Mutating a nanobody against a bacterial DUF5666 protein

The target is a bacterial protein containing a DUF5666 domain, and its sequence here may be just one domain: MKRWILWLAAGIAISVMAGHAHHSIAGVYDSSRQVTIEGIVTEFQFVNPHPFVTVEVKQDSGGAQQWRLDMDNLRELVQAGMTSQTLKPGDRIVVTGSPARAKSQSLYIRRLDRPADGFQYEQVGNSPRIRTPR

The site consists of strand residues Val35 to Glu38, Val57 to Gln59, Trp67 and Val94, with Gln34, Asp60 and Pro115 in loops.

The binder is a nanobody that starts as: QVQLVESGGGMVQPGGSLRLSCAASGFTIIDYYMSWVRRAPGKGPEWVSTISDNSGIPYYADSVKGRFTISRDNAKNTLYLQMNSLKPEDTALYYCARNRSGIIDSLDFSHWGQGTQVTVSS

Co-folded model of the target and the binder:
């Protein structure tokens, strides 16, 4: 069910993008769905209006796909204790998030883990929370 | 040619244990994300567990966490699923699958085995 909806959403996404000139998190991302990926951070942009992470996700064809992972607004992340140095290129992360309705390889982050040091990020309701390693 | 052959299924009482094996040929399993997927009677496929490629990090569906353990033997090119504390709802046809990518909990696999039946009944 969920997987064919994603494929249908690619066709419907063209219509949705045409009718949806502005953004909102709920309008862009499908909160009824979850996808979990493992990847290597290529870029962490700690900027307005929405910070984002790009990751390289390995493909069985021998290459890699870039994924864009959107986060809450910058002010909320700063209040949670994040900085532009919290995530760095080369970090291996595991992200669970809501896929974009109109784009493939795009998620709104609900949970992010960095297994190497135990860093955790979680969107709890409308508020981001982090656990930093000691 | 890529092949995945599952074995180790059977009938067991609730609370029992089984170990599933998946013999892989035509590729080296450490180079790929590998998964177990199950299909219960009257239901669609359900993701169970994935082990990441070289790093070997395991992932589990909430329904099996703490009871199932995914592992591999790279020298034998074989994937395993140790299933403990089995429940009637674990009854399903269990498939070994090779992931297309680092998407963990999707059902988007490049290759599937034929499956091995697990039946948990009192």
């Amino acid at each position: 069910m969920k997987r064919w909806i994603l494929w249908l959403a690619a066709g419907i996404a063209i219509s949705v993008m045409a009718g949806h000139a502005h953004h909102s998190i709920a309008g862009v991302y499908d909160s009824s769905r979850q996808v979990t990926i493992e990847g290597i951070v290529t870029e962490f942009q700690f900027v307005n209006p929405h910070p984002f992470v790009t990751v390289e996700v390995k493909q069985d064809s021998g290459g890699a796909q870039q994924w864009r992972l959107d986060m809450d607004n910058l002010r909320e992340l700063v209040q949670a204790g994040m900085t532009s140095q919290t995530l760095k290129p080369g970090d291996r992360i595991v992200v669970t998030g809501s896929p974009a309705r109109a784009k493939s390889q795009s998620l709104y982050i609900r949970r992010l883990d960095r297994p190497a040091d135990g860093f955790q990020y979680e969107q709890v309701g409308n508020s981001p929370r982090i656990r930093t390693p000691r | 040619q890529v092949q995945l052959v599952e074995s180790g299924g059977g009938m067991v009482q609730p609370g029992g244990s089984l170990r599933l094996s998946c013999a892989a040929s035509g590729f080296t399993i450490i180079d790929y994300y590998m998964s177990w997927v199950r299909r219960a009677p009257g239901k669609g496929p359900e993701w169970v567990s994935t082990i990441s490629d070289n790093s070997g990090i395991p992932y589990y569906a909430d329904s099996v966490k703490g009871r199932f353990t995914i592992s591999r033997d790279n020298a034998k090119n074989t994937l395993y699923l140790q299933m403990n504390s089995l429940k009637p709802e674990d009854t399903a046809l269990y498939y070994c699958a090779r992931n297309r990518s680092g998407i963990i909990d999707s059902l988007d696999f490049s290759h599937w085995g034929q499956g091995t039946q697990v039946t948990v009944s009192s």

Numbering is sequential along each chain and follows no antibody scheme. Every structure and effect on binding described here is computed, not measured.

What does Y59F+R100H+L107D do to the starting design? The predicted effect is strongly negative. Originally, binder Tyr59 in CDR2 hydrogen-bonds to target Glu38 and rests against target Val94. In CDR3, Arg100 pairs its backbone with that of target Asp60, while Leu107 has no lasting contact. Phenylalanine lacks the hydroxyl for the Glu38 bond, which may contribute, but the candidate cannot be placed reliably and no single mutation can be blamed.

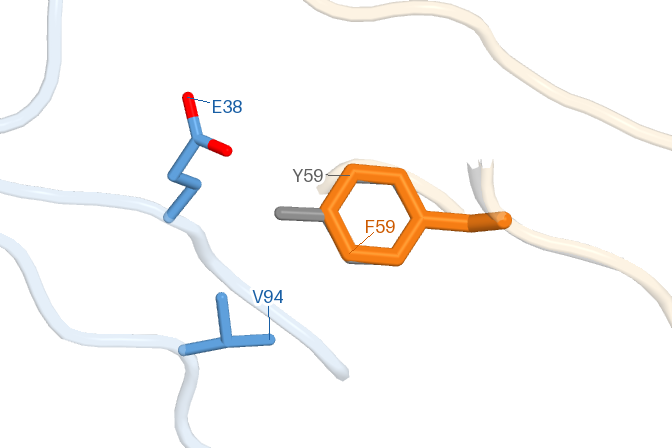
Y59F is laid onto the earlier pose, with the old side chain gray, the new one orange and target Glu38 and Val94 blue. Each close-up shows one of several predicted models, with close polar atoms joined by dashes; the discussion ignores those that don't recur across predictions.

How does R100K+D108N+S110D fare? It comes out far behind the start in the prediction. Before these CDR3 mutations, Ser110 hydrogen-bonds to target Asp60, Arg100 holds that residue's backbone, and Asp108 makes no stable contact. An aspartate at 110 could repel Asp60, though without a dependable pose this remains a guess.

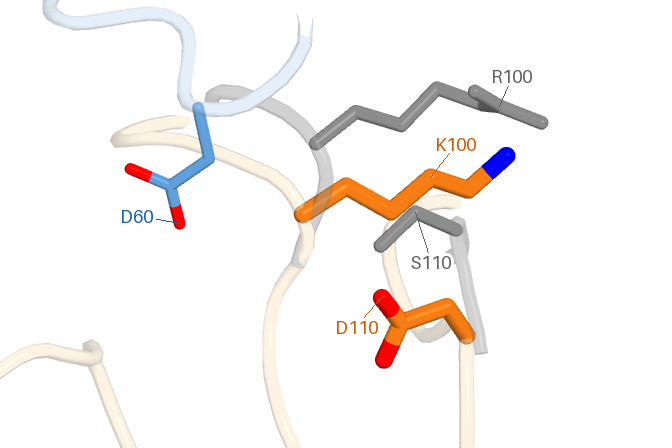
R100K and S110D are shown with target Asp60.

What about G102A alone? The prediction is essentially unchanged, so the starting design stays. Like glycine, alanine at this CDR3 position makes backbone hydrogen bonds to target Glu38 and Lys58. Its methyl group fits against Glu38, to no evident advantage.

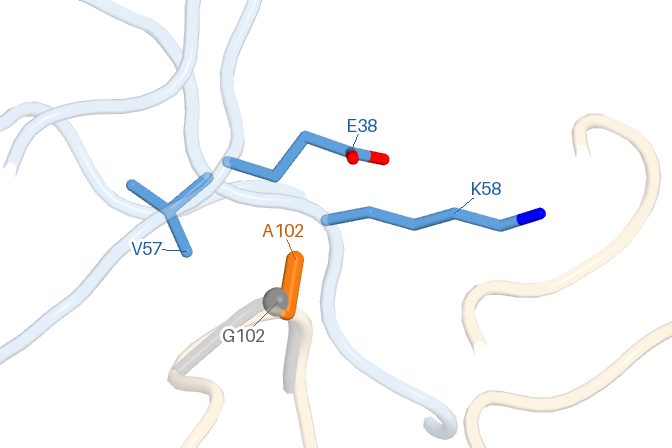
G102A is shown with target Glu38, Val57 and Lys58.

What happens with Y32K in CDR1? The predicted effect is strongly positive, making this the best design so far. Tyrosine merely lies against target Asp60, whereas lysine forms a salt bridge with it and a hydrogen bond to its backbone. Giving this acidic loop residue a positive partner apparently outweighs a lost hydrogen bond between binder Asp105 and the target Thr36 side chain.

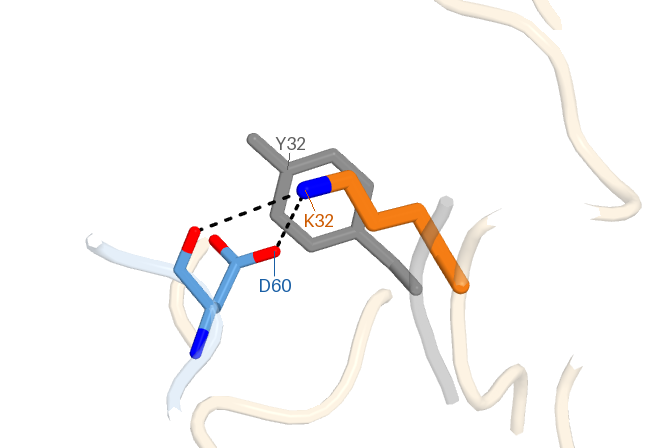
Y32K is shown beside target Asp60.

With Lys32 in place, what does Y59W do? The candidate comes out far behind in the prediction. Tryptophan lies against target Glu38 and Val94 but loses tyrosine's hydrogen bond to Glu38. Although binder Asp105 regains its bond to target Thr36, a larger ring seems a poor substitute for a well-placed hydroxyl.

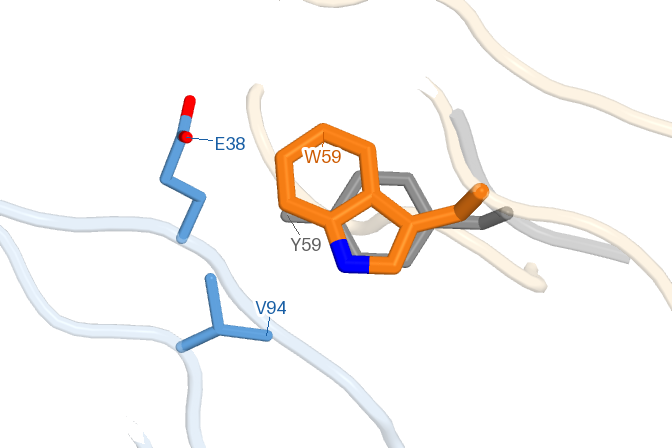
Y59W is shown with target Glu38 and Val94.

And R100K+S101T+S110D? Its predicted effect is strongly negative. Binder Lys100 keeps the backbone bond to target Asp60, and Thr101 touches target Gln59 as serine does. Asp110, however, replaces a hydrogen bond to Asp60 with a nearby like charge. Binder Arg98 also loses its salt bridge to Asp60, and Lys32 its bond to that residue's backbone, so repulsion is a plausible cause.

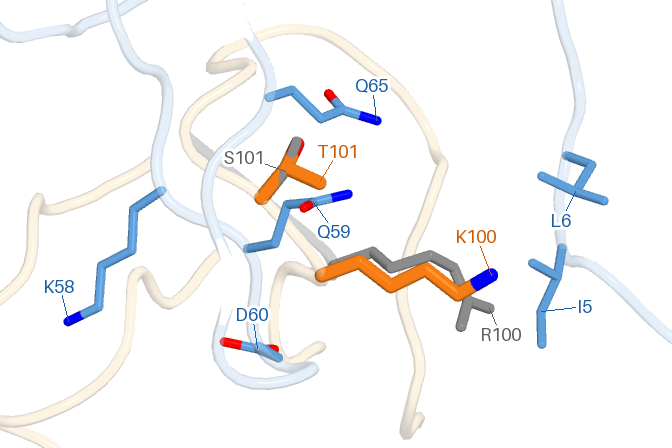
R100K and S101T are shown near target Gln59 and Asp60, with the old binder laid onto the new pose.

Where does N54R+G102A+D105N land? It comes out ahead in the prediction, and all three mutations are carried forward. Binder position 54 has no settled contact before or after, and Ala102 again adds contact with target Glu38. Asn105 keeps aspartate's bond to the target Thr36 backbone, adds one to the Gln34 backbone, and shifts its packing from Thr36 to Val35. Binder Tyr59 gains packing against Glu38, while binder Asp31 loses its backbone bond to target Lys58. An amide can donate hydrogen bonds where a carboxylate cannot, which may suit this stretch of backbone, but D105N is not tested alone.

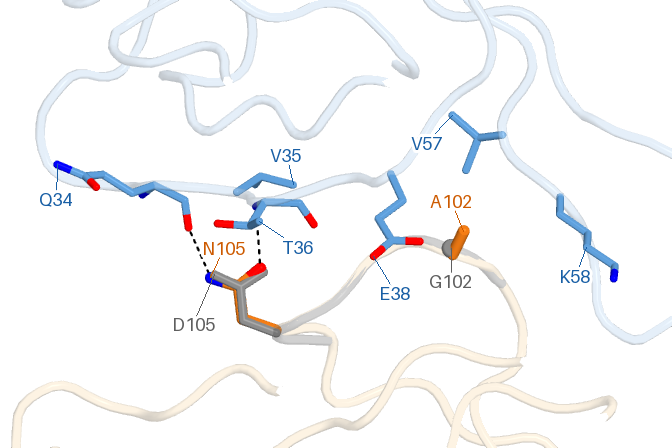
G102A and D105N are shown with target Gln34, Val35, Thr36 and Glu38.

What follows from N99L+R100K+I103V in CDR3? The predicted effect is positive, and this becomes the best design so far. Binder residue 99 still only grazes target Asp60, Lys100 retains the backbone bond to it, and Val103 sits against target Ile37 and Trp67 as isoleucine does. Binder Lys32 even loses its bond to the Asp60 backbone. These contacts do not explain the gain.

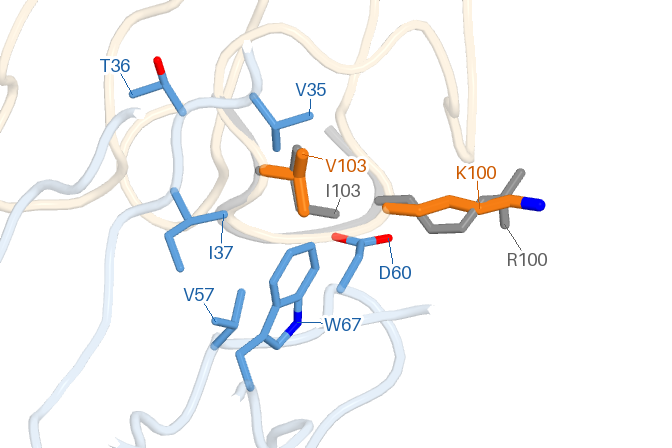
I103V and R100K are shown with target Ile37, Asp60 and Trp67.

How does I57W+S101E+I104Y compare? It falls far behind in the prediction. Binder Trp57 turns a glancing contact with target Pro115 into packing, and Glu101 adds a hydrogen bond to target Gln59. Tyr104 bonds to target Glu38 and reaches Val94 but gives up isoleucine's contact with Ile37. Meanwhile binder Tyr59 loses its hold on Glu38, suggesting that the new contacts displace more useful ones.

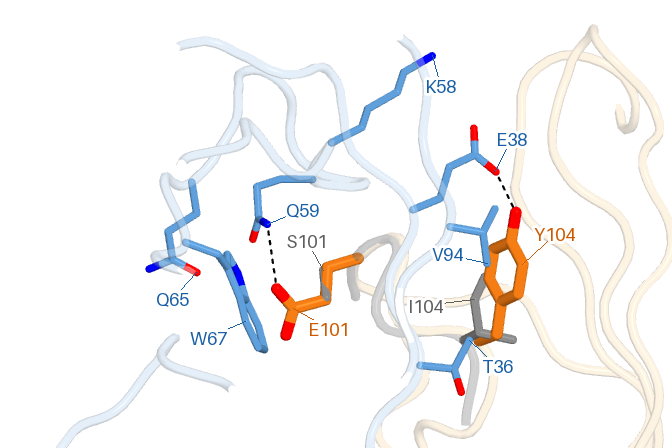
I104Y and S101E are shown with target Thr36, Glu38, Gln59 and Val94.

What is the effect of S55G+A102G+S110D? It is strongly negative in the prediction. The two glycines remove a faint contact and a methyl contact with target Glu38, and binder Tyr59 stops packing there, although binder Asp31 recovers its bond to target Lys58. Asp110 again sets a negative charge beside target Asp60, and binder Arg98 loses its salt bridge, which probably accounts for part of the drop.

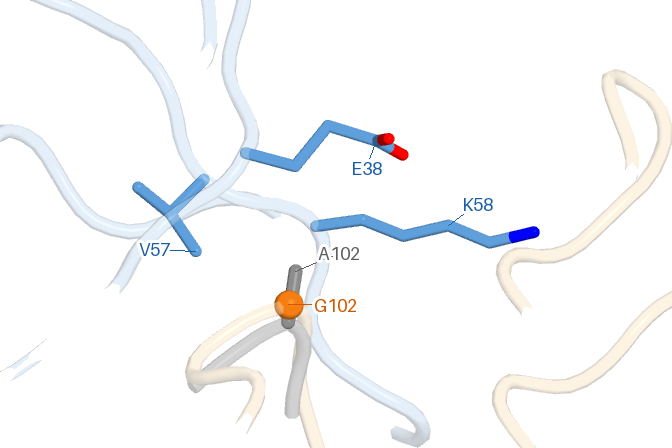
A102G is shown with target Glu38, Val57 and Lys58, with the old binder laid onto the new pose.

What about S55D+V103I+S110D? This candidate also comes out far behind in the prediction. Binder Asp55 gains a salt bridge to target Arg92, and Ile103 keeps the contacts with target Ile37 and Trp67. But Asp110 faces target Asp60, the Arg98 bridge disappears, and binder Tyr59 and Ile104 no longer pack against target Glu38. The recurring charge conflict is the likeliest explanation.

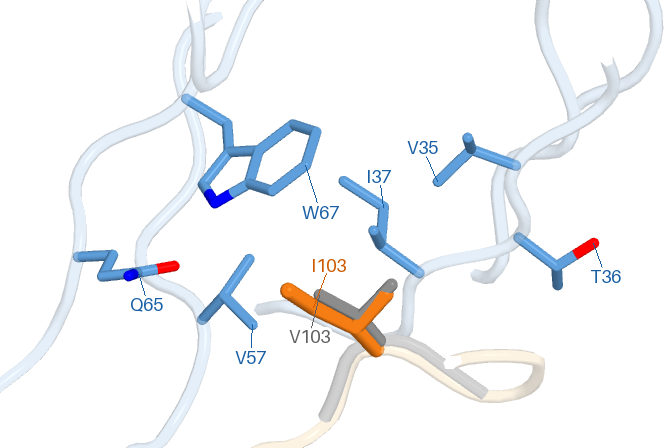
V103I is shown with target Ile37, Val57 and Trp67.

How does S55D+L99N+S101L turn out? The predicted effect is strongly negative. Binder Asp55 again pairs with target Arg92, residue 99 stays marginal, and Leu101 extends serine's contact with target Gln59 to Gln65. Elsewhere, binder Tyr59 loses its bond and packing with target Glu38, and binder Ile104 leaves target Ile37. The gains at the edges may come at the expense of the central strand.

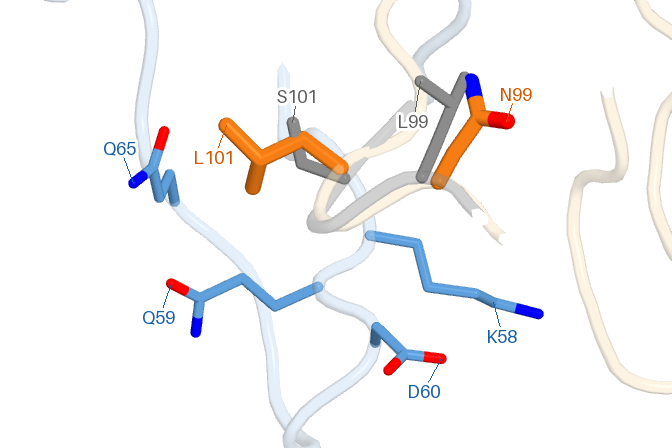
S101L and L99N are shown with target Gln59, Asp60 and Gln65.

What does I104W do by itself? It puts the candidate far behind in the prediction. Tryptophan keeps the backbone pairing with target Thr36 but trades contact with Ile37 for Val94. Binder Asn105 loses its bonds to the target Gln34 and Thr36 backbone, and Ser110 its bond to target Asp60. The bulky ring seems to unsettle CDR3, and extra contacts from binder Lys32 and Ile57 do not compensate.

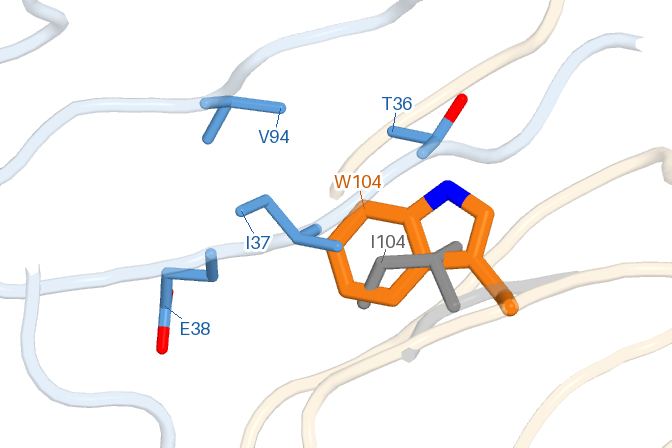
I104W is shown with target Thr36, Ile37, Glu38 and Val94.

And S52N in CDR2? It comes out about level in the prediction and is not kept. Serine only brushes target Glu38, while asparagine hydrogen-bonds to it and lies against it. With binder Tyr33 and Tyr59 already bonded to Glu38, another partner may add little.

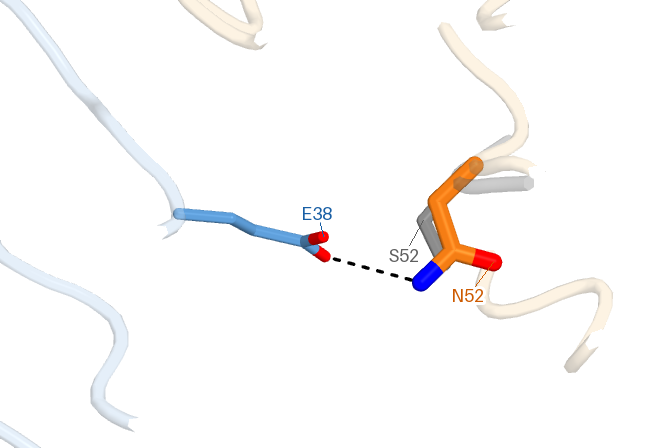
S52N is shown beside target Glu38.

What comes of L99F+S101D+A102L? The predicted effect is strongly negative, and no reliable placement emerges. In the best design so far, Leu99 skims target Asp60, Ser101 meets target Gln59, and Ala102 bonds to the backbones of target Glu38 and Lys58. Leucine may be too large for such close pairing, or Asp101 may be repelled by the acidic site, but their effects cannot be separated.

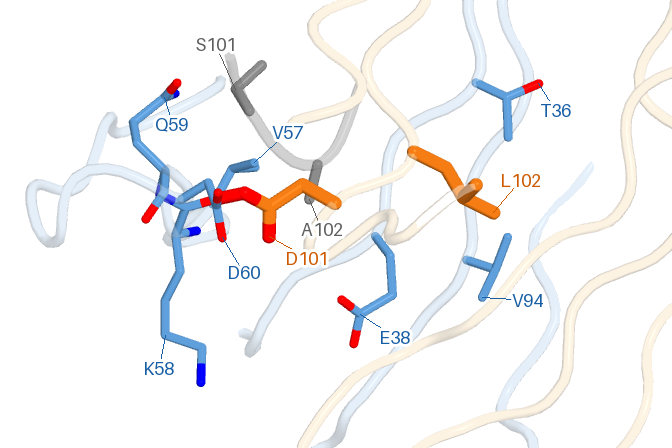
A102L and S101D are shown with target Glu38, Lys58, Gln59 and Asp60.

How does I104N fare? It comes out far behind in the prediction. Asparagine preserves the backbone bond and packing with target Thr36 but loses isoleucine's contacts with Ile37 and Glu38. Backbone pairing thus appears insufficient here without a nonpolar side chain covering the strand.

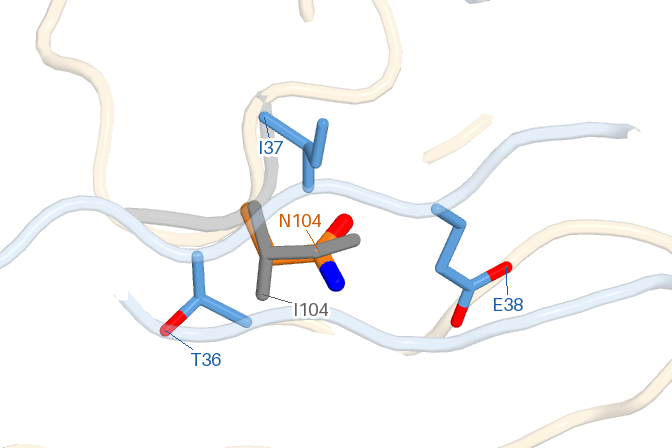
I104N is shown with target Thr36, Ile37 and Glu38.

The best design overall carries Y32K+N54R+N99L+R100K+G102A+I103V+D105N. It comes out far ahead of the start in the prediction, with a confidently modelled interface, and its sequence is: QVQLVESGGGMVQPGGSLRLSCAASGFTIIDKYMSWVRRAPGKGPEWVSTISDRSGIPYYADSVKGRFTISRDNAKNTLYLQMNSLKPEDTALYYCARLKSAVINSLDFSHWGQGTQVTVSS

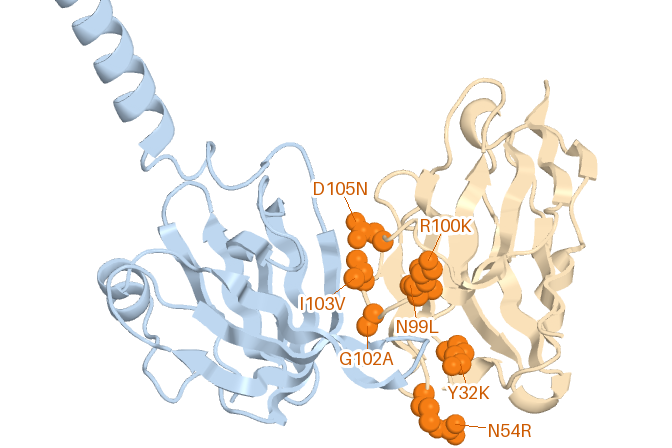
The whole final complex is shown with the target pale blue, the binder pale orange and side chains that differ from the start as orange spheres.

What does this target want from a binder? The predictions favor a CDR3 that pairs backbone to backbone with the target, through binder position 100 with Asp60, 102 with Glu38 and Lys58, and 104 with Thr36. Along this stretch they favor serine at 101, a small residue at 102, a branched nonpolar one at 103 against target Ile37 and Trp67, and isoleucine at 104. Asparagine at 105 fits too, though its support comes from a combined change.

They also favor suitable partners for the target's two acids. For Asp60, these are binder Lys32, the clearest single gain, along with Arg98 and a neutral Ser110. For Glu38, they are the hydroxyls of binder Tyr33 and Tyr59. Binder Asp53 supplies the opposite charge for target Lys58.

The predictions disfavor tryptophan at binder position 59 and either tryptophan or asparagine at 104. Aspartate at 110 is never tested alone, but every candidate carrying it falls far behind. New contacts are best sought where they leave the existing hold on target Ile37, Glu38 and Asp60 intact.